Target, a DUF4156 domain-containing protein from Xanthomonadales (possibly one domain of it): MRALIGLALVSVLLAGCSSKEDRAVESCSAEIARQFTDKTYEIDAADMRANVKPEGDDMLRVTSSITFDPGLPREVKQTFDCKVRVRDDAMEVISVQYIW

Starting design, a 94-residue minibinder: SLFERVKEQIENFINNFFRVIKEIILRLKAGGASKSALEKLFERFKKQMKRFFNRRMSELEESGELSQQELLELNIVMIDILSEMQDEMEKIIQ

In silico complex, binder last:
């Protein structure tokens, strides 16, 4: 057991100050994970972060793509639009819409 | 239920469309169409199918007749159908 493991945990805590946009990406990712518990998929958090846009006073919109069964012949890539309401102490995912 | 009727209608339309697409692709392959030509044609067919589904989902969202969970379930149905189509077409076009 090494002190590096302890330092890594502390580093994660110190880096836990995240922007509204970072928290929106995290919230959208969590909601997508809840929707597709039975599926193998990939999302691109960096692409999501690059595509966060404000929508009104208290809302953020995250647009990106999800890839099901990446690298297999059955692969399906789909665009999603995730809307998040910014609250004082929470992010509320309002919807995740899939664009066909 | 309304959801089950809508789901069945979507599944029936999409599966029938796919059956027709398979027949067309098989005939063109037998006639000597290249792999690239068949792949391009399949992409066009997929786009048409996606436009149909998108229109139907927009109508259902606007009407408010289905819950958000029911709408998600229809998206999952479409993902599953597309995955099966991709798998099956890869075998046929190869």
């Amino acid at each position: 057991m090494r002190a590096l493991i302890g330092l890594a945990l502390v580093s994660v805590l110190l880096a836990g100050c995240s922007s509204k946009e970072d928290r929106a990406v995290e919230s959208c990712s969590a909601e997508i994970a809840r929707q597709f518990t039975d599926k193998t998929y990939e999302i691109d958090a960096a692409d999501m972060r690059a595509n966060v846009k404000p929508e009104g006073d208290d809302m953020l919109r995250v647009t990106s793509s999800i890839t099901f069964d990446p690298g297999l012949p059955r692969e399906v890539k789909q665009t999603f639009d995730c809307k998040v309401r910014v609250r004082d102490d929470a992010m509320e995912v309002i919807s995740v819409q899939y664009i066909w | 239920s309304l959801f089950e009727r809508v789901k069945e209608q979507i599944e029936n339309f999409i599966n029938n469309f796919f059956r027709v697409i398979k027949e067309i692709i098989l005939r063109l392959k037998a006639g000597g169409a290249s792999k690239s030509a068949l792949e391009k044609l399949f992409e066009r067919f997929k786009k048409q199918m996606k436009r149909f589904f998108n229109r139907r989902m927009s109508e259902l969202e606007e009407s408010g007749e289905l819950s958000q969970q029911e709408l998600l379930e229809l998206n999952i149905v479409m993902i599953d159908i597309l995955s099966e189509m991709q798998d099956e077409m890869e075998k046929i076009i190869q």

The site combines the target's helical Q35 and F36, strand residues F68, V76 and Y98, and loop residues K39, P73 to E75 and the terminal W100. Binder helix 3 runs across this surface from L72 to E90, while K50, F53 and N54 of helix 2 lie against target W100. Nothing here is measured in a lab: the structures and the effect of every change are computed predictions. Each mutant is made from the running best, initially the starting design, and compared with it.

D87F, in helix 3, leaves predicted binding about the same. The aspartate forms a salt bridge with target R74, whereas the phenylalanine rests against target P73 and R74. Binder S83 stops packing against that arginine, and binder Q86 loses a hydrogen bond to the target E75 backbone. The added nonpolar contact may offset these losses. D87 stays.

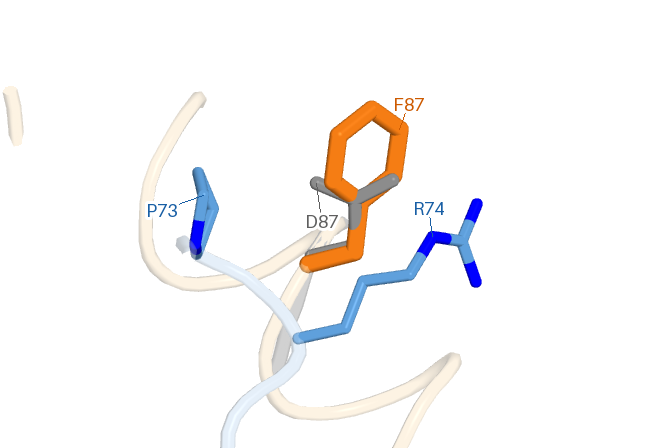
D87F beside target P73 and R74, with the old side chain gray, the new one orange and target residues blue. The close-ups each come from a single predicted structure, whose polar contacts are dashed; a bond that most other predictions lack is treated as absent in the text.

E90D, near the end of helix 3, gives a comparable predicted binder. The side chain loses a methylene but keeps its charge and still reaches target P73. The starting design remains the running best.

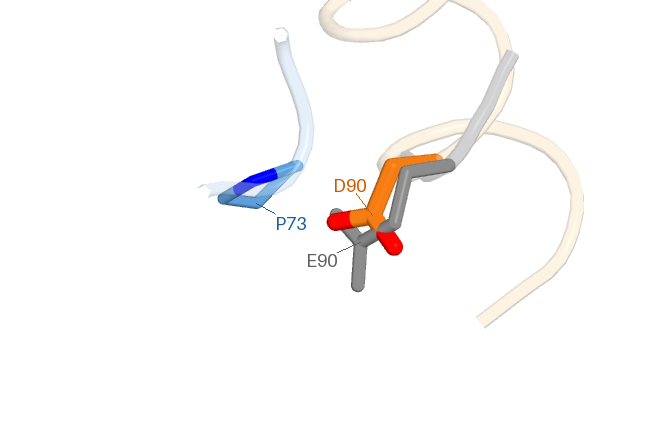
E90D beside target P73.

I79E, in the middle of helix 3, is a far poorer predicted binder and is dropped. Isoleucine sits among the aromatic rings of target F36, F68 and W100. The mutant cannot be placed reliably on the target, so its contacts are unknown, but the likely cause is the cost of burying a carboxylate in a hydrophobic cluster.

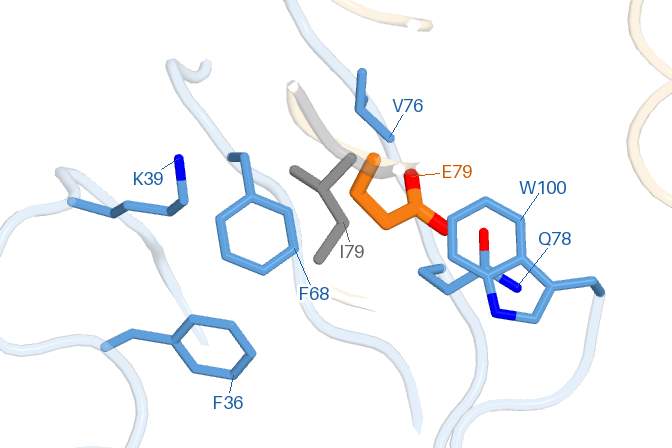
I79E laid onto the earlier design's pose, with target F36, F68, W100 and their neighbours.

E90F makes a better predicted binder and becomes the running best. Both side chains touch target P73. Aromatic rings often stack well against proline, but no new partner appears, so the contacts alone do not establish the reason for the gain.

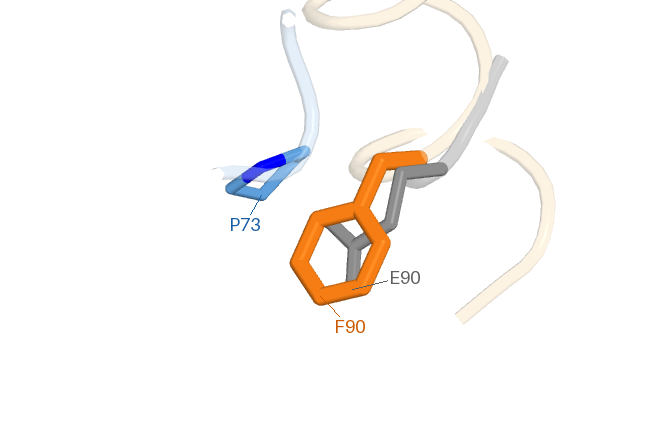
E90F next to target P73.

With D87E, predicted binding holds level. In the current model, binder D87 touches target R74 without a salt bridge, and the longer glutamate forms one. An ion pair may gain little once it has paid for displacing water. The change is not kept.

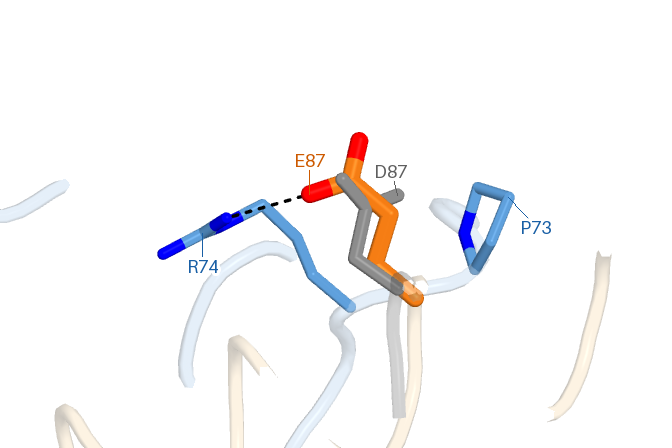
D87E with target P73 and R74.

F90L is a poorer predicted binder, so F90 stays. Leucine still meets target P73, which suggests that nonpolar contact alone is not enough here. Its branched shape may fit this spot less well.

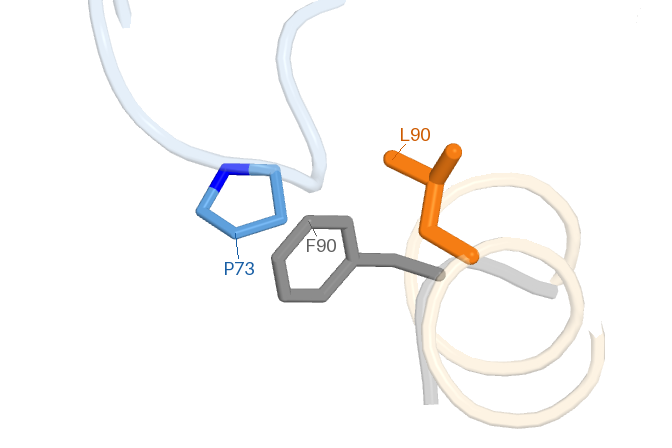
F90L alongside target P73.

L72V, early in helix 3, yields a better predicted binder and joins E90F in the running best. The smaller valine keeps leucine's contact with target Q35, and the differences appear elsewhere. Binder N54 gains a hydrogen bond to the target W100 backbone, binder N75 gains one to target Q78, and binder I79 now touches that glutamine too. Less bulk at 72 plausibly lets both helices settle more closely onto the site.

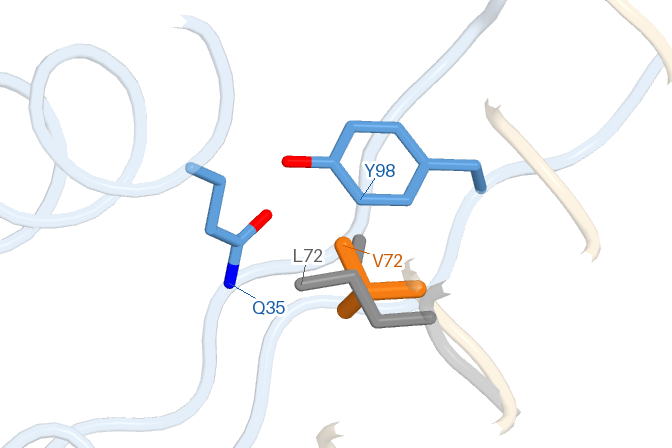
L72V with target Q35 and Y98.

I79L makes little difference to predicted binding and is set aside. Leucine keeps target F68 and W100 but trades target F36 and Q78 for K39 and V76, while binder S83 loses its hydrogen bond to the target R74 backbone. Taken with I79E, this suggests that the pocket needs a hydrophobic occupant but allows some variation in shape.

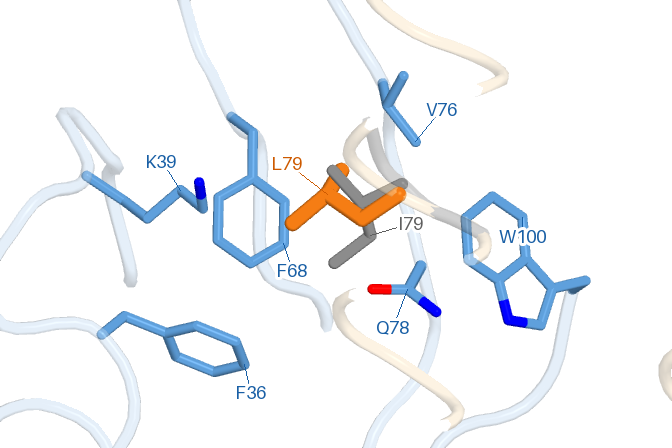
I79L among target F36, K39, F68, V76, Q78 and W100.

Q86Y, in helix 3, is a similar predicted binder. Glutamine hydrogen-bonds to the backbone of target P73 and E75. Tyrosine instead lies along target R74, E75 and V76, and binder L82 loses touch with that valine. Packing seems to substitute for the polar contacts at no net gain, and Q86 is retained.

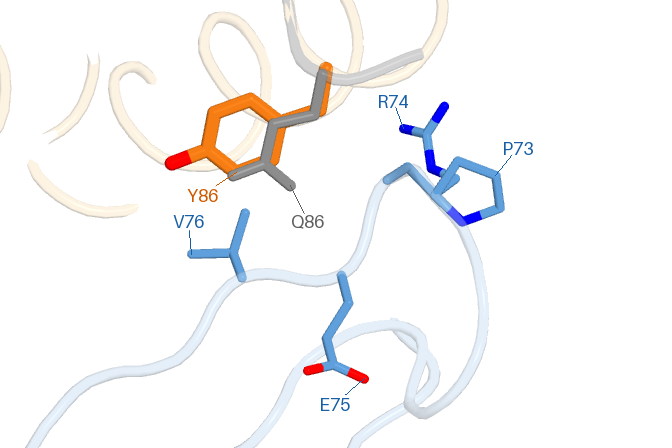
Q86Y beside target P73, R74, E75 and V76.

E61D, in helix 2, leaves predicted binding essentially unchanged. Glutamate leans against target Q97, whereas aspartate hydrogen-bonds to it, and binder I79 loses contact with target F36. Either way of meeting the glutamine appears adequate, and E61 stays.

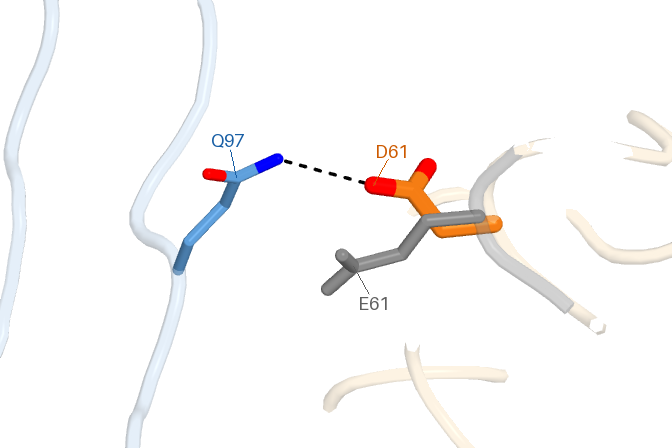
E61D next to target Q97.

F90D is about as good a predicted binder as the running best and is not adopted. Aspartate only grazes target P73. Binder Q86 exchanges its hydrogen bonds to the target backbone for contact with target R74, and binder I79 parts from target F36. These contacts do not explain why aspartate is tolerated where leucine is not. V72 is now present and may make position 90 matter less, but that is untested.

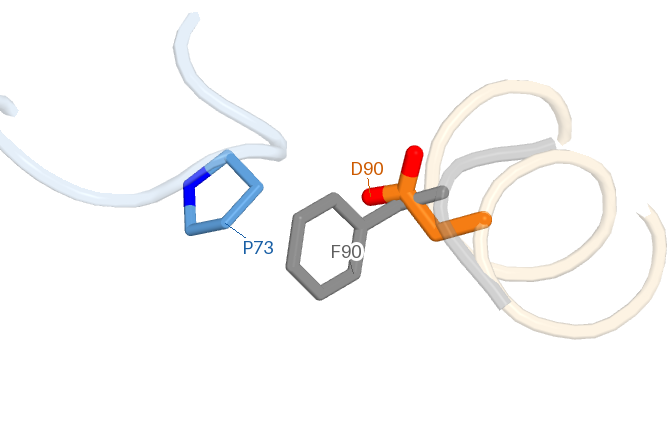
F90D beside target P73.

E84N, in helix 3, produces an equivalent predicted binder. A salt bridge to target R74 becomes a hydrogen bond from a neutral amide. The charge at 84 appears dispensable, perhaps because binder D87 also pairs with this arginine. The running best keeps E84.

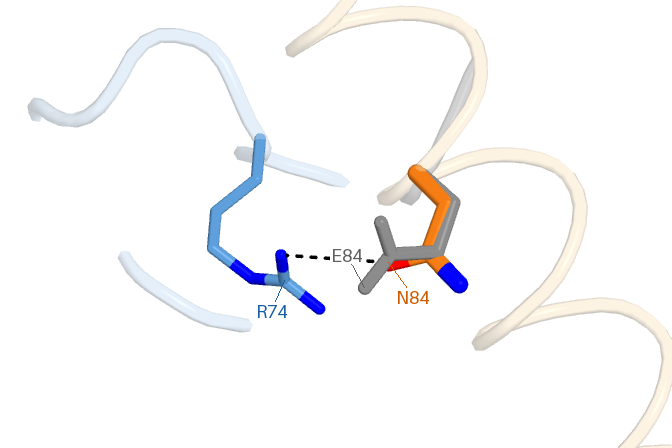
E84N with target R74.

D80E, a turn earlier in the helix, has no clear effect on predicted binding. Aspartate forms a salt bridge with target K39, while glutamate scarcely meets the lysine despite its extra length. That ion pair therefore seems to contribute little. D80 remains.

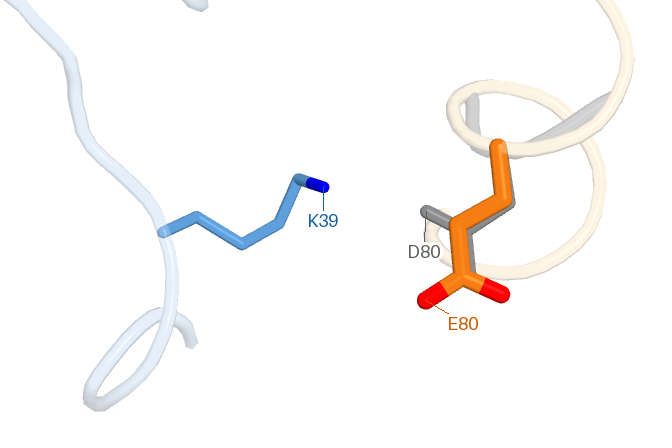
D80E alongside target K39.

F90W is on a par with the running best as a predicted binder. The indole rests on target P73 as the phenyl ring does and finds no further partner, so its extra surface apparently goes unused. F90 is kept.

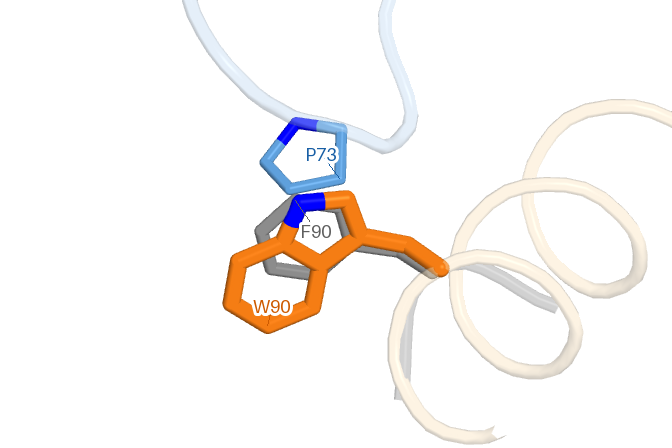
F90W next to target P73.

With E61F, predicted binding is much the same. Phenylalanine maintains the contact with target Q97, binder I76 picks up target K39, and binder I79 loses target F36. Since either acid or an aromatic ring serves, position 61 looks permissive. The change is not carried forward.

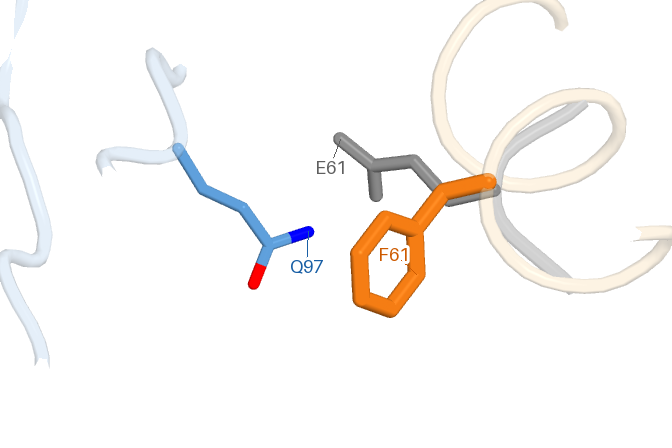
E61F beside target Q97.

D87N gives a far poorer predicted binder and is discarded. Asparagine is nearly the same size as aspartate and still touches target R74, but cannot form the salt bridge. Lost charge pairing is at most a partial explanation, because D87F also removes it without penalty in the starting design. The ring's contact with target P73 may compensate in a way the amide cannot, or the bridge may matter more in the current design.

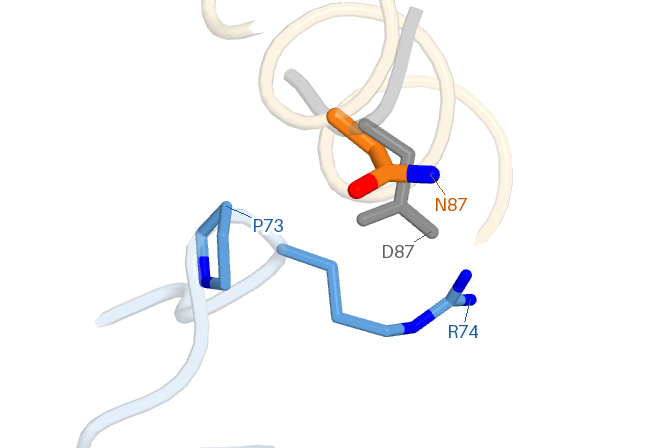
D87N with target P73 and R74.

N54K, in helix 2, is a much poorer predicted binder, and N54 stays. Lysine still lies against target W100 but lacks asparagine's hydrogen bond to its backbone. Binder N75 and I79 also lose their contacts with target Q78, and binder Q86 loses its hydrogen bond to the target P73 backbone. Such scattered losses suggest that the long, charged side chain disturbs the seating of the binder.

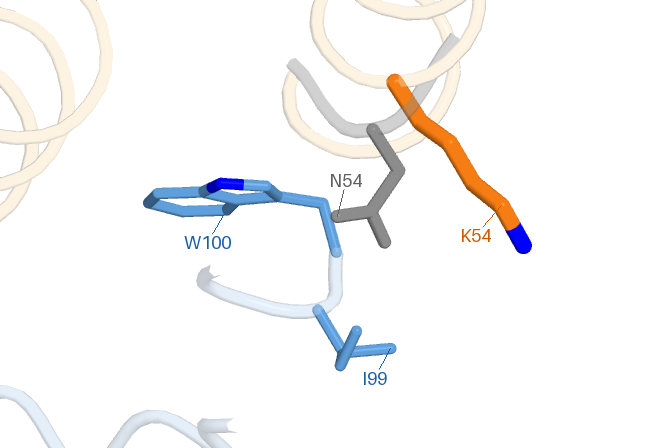
N54K beside target I99 and W100.

N75D, in helix 3, makes a far poorer predicted binder and is not kept. Both side chains touch target Y98, but aspartate hydrogen-bonds to target W100 in place of Q78. Binder N54 and Q86 lose their bonds to the backbone of target W100 and P73 respectively, and binder I79 loses target Q78. An amide can donate a hydrogen bond while a carboxylate only accepts, which, along with the new charge, probably rearranges this polar network.

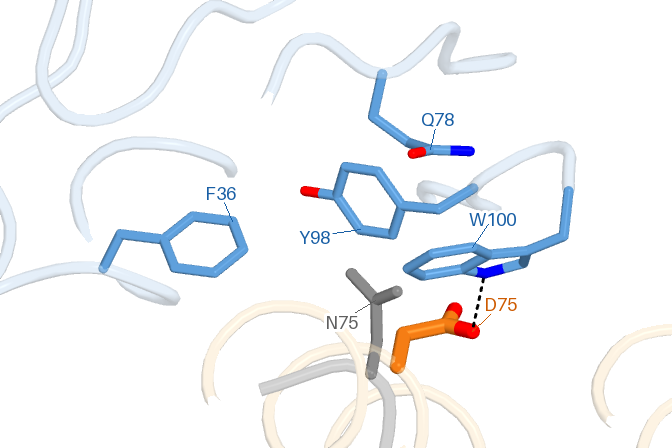
N75D among target F36, Q78, Y98 and W100.

The overall best is L72V+E90F, a far better predicted binder than the starting design, with a confidently modelled interface: SLFERVKEQIENFINNFFRVIKEIILRLKAGGASKSALEKLFERFKKQMKRFFNRRMSELEESGELSQQELVELNIVMIDILSEMQDEMFKIIQ

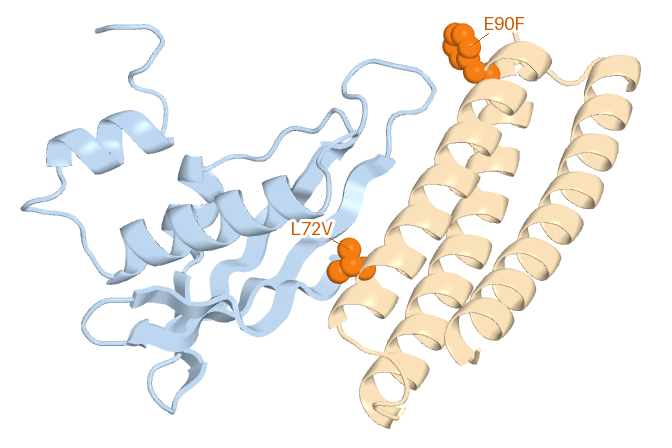
The final complex, with the target pale blue, the binder pale orange and the side chains of L72V+E90F as orange spheres.

The predictions favor a hydrophobic centre flanked by specific polar contacts. Binder position 79 needs a nonpolar side chain, isoleucine or leucine, against target F68 and W100. Binder K50, F53, M78 and L82 also surround that tryptophan, though their contributions are untested. Asparagine is favored at binder 54 and 75, hydrogen-bonding to the target W100 backbone and target Q78, and valine is preferred to leucine at binder 72.

Along the target's P73 and R74 loop, the predictions favor keeping an acid at binder 87, although phenylalanine is tolerated in the starting design. Phenylalanine or tryptophan suits binder 90, with the caveat that aspartate does about as well once V72 is present. Binder positions 61, 80, 84 and 86 accept the replacements tried without gaining from them. The binder substitutions to avoid are glutamate at 79, lysine at 54, aspartate at 75, asparagine at 87 and, less severely, leucine at 90.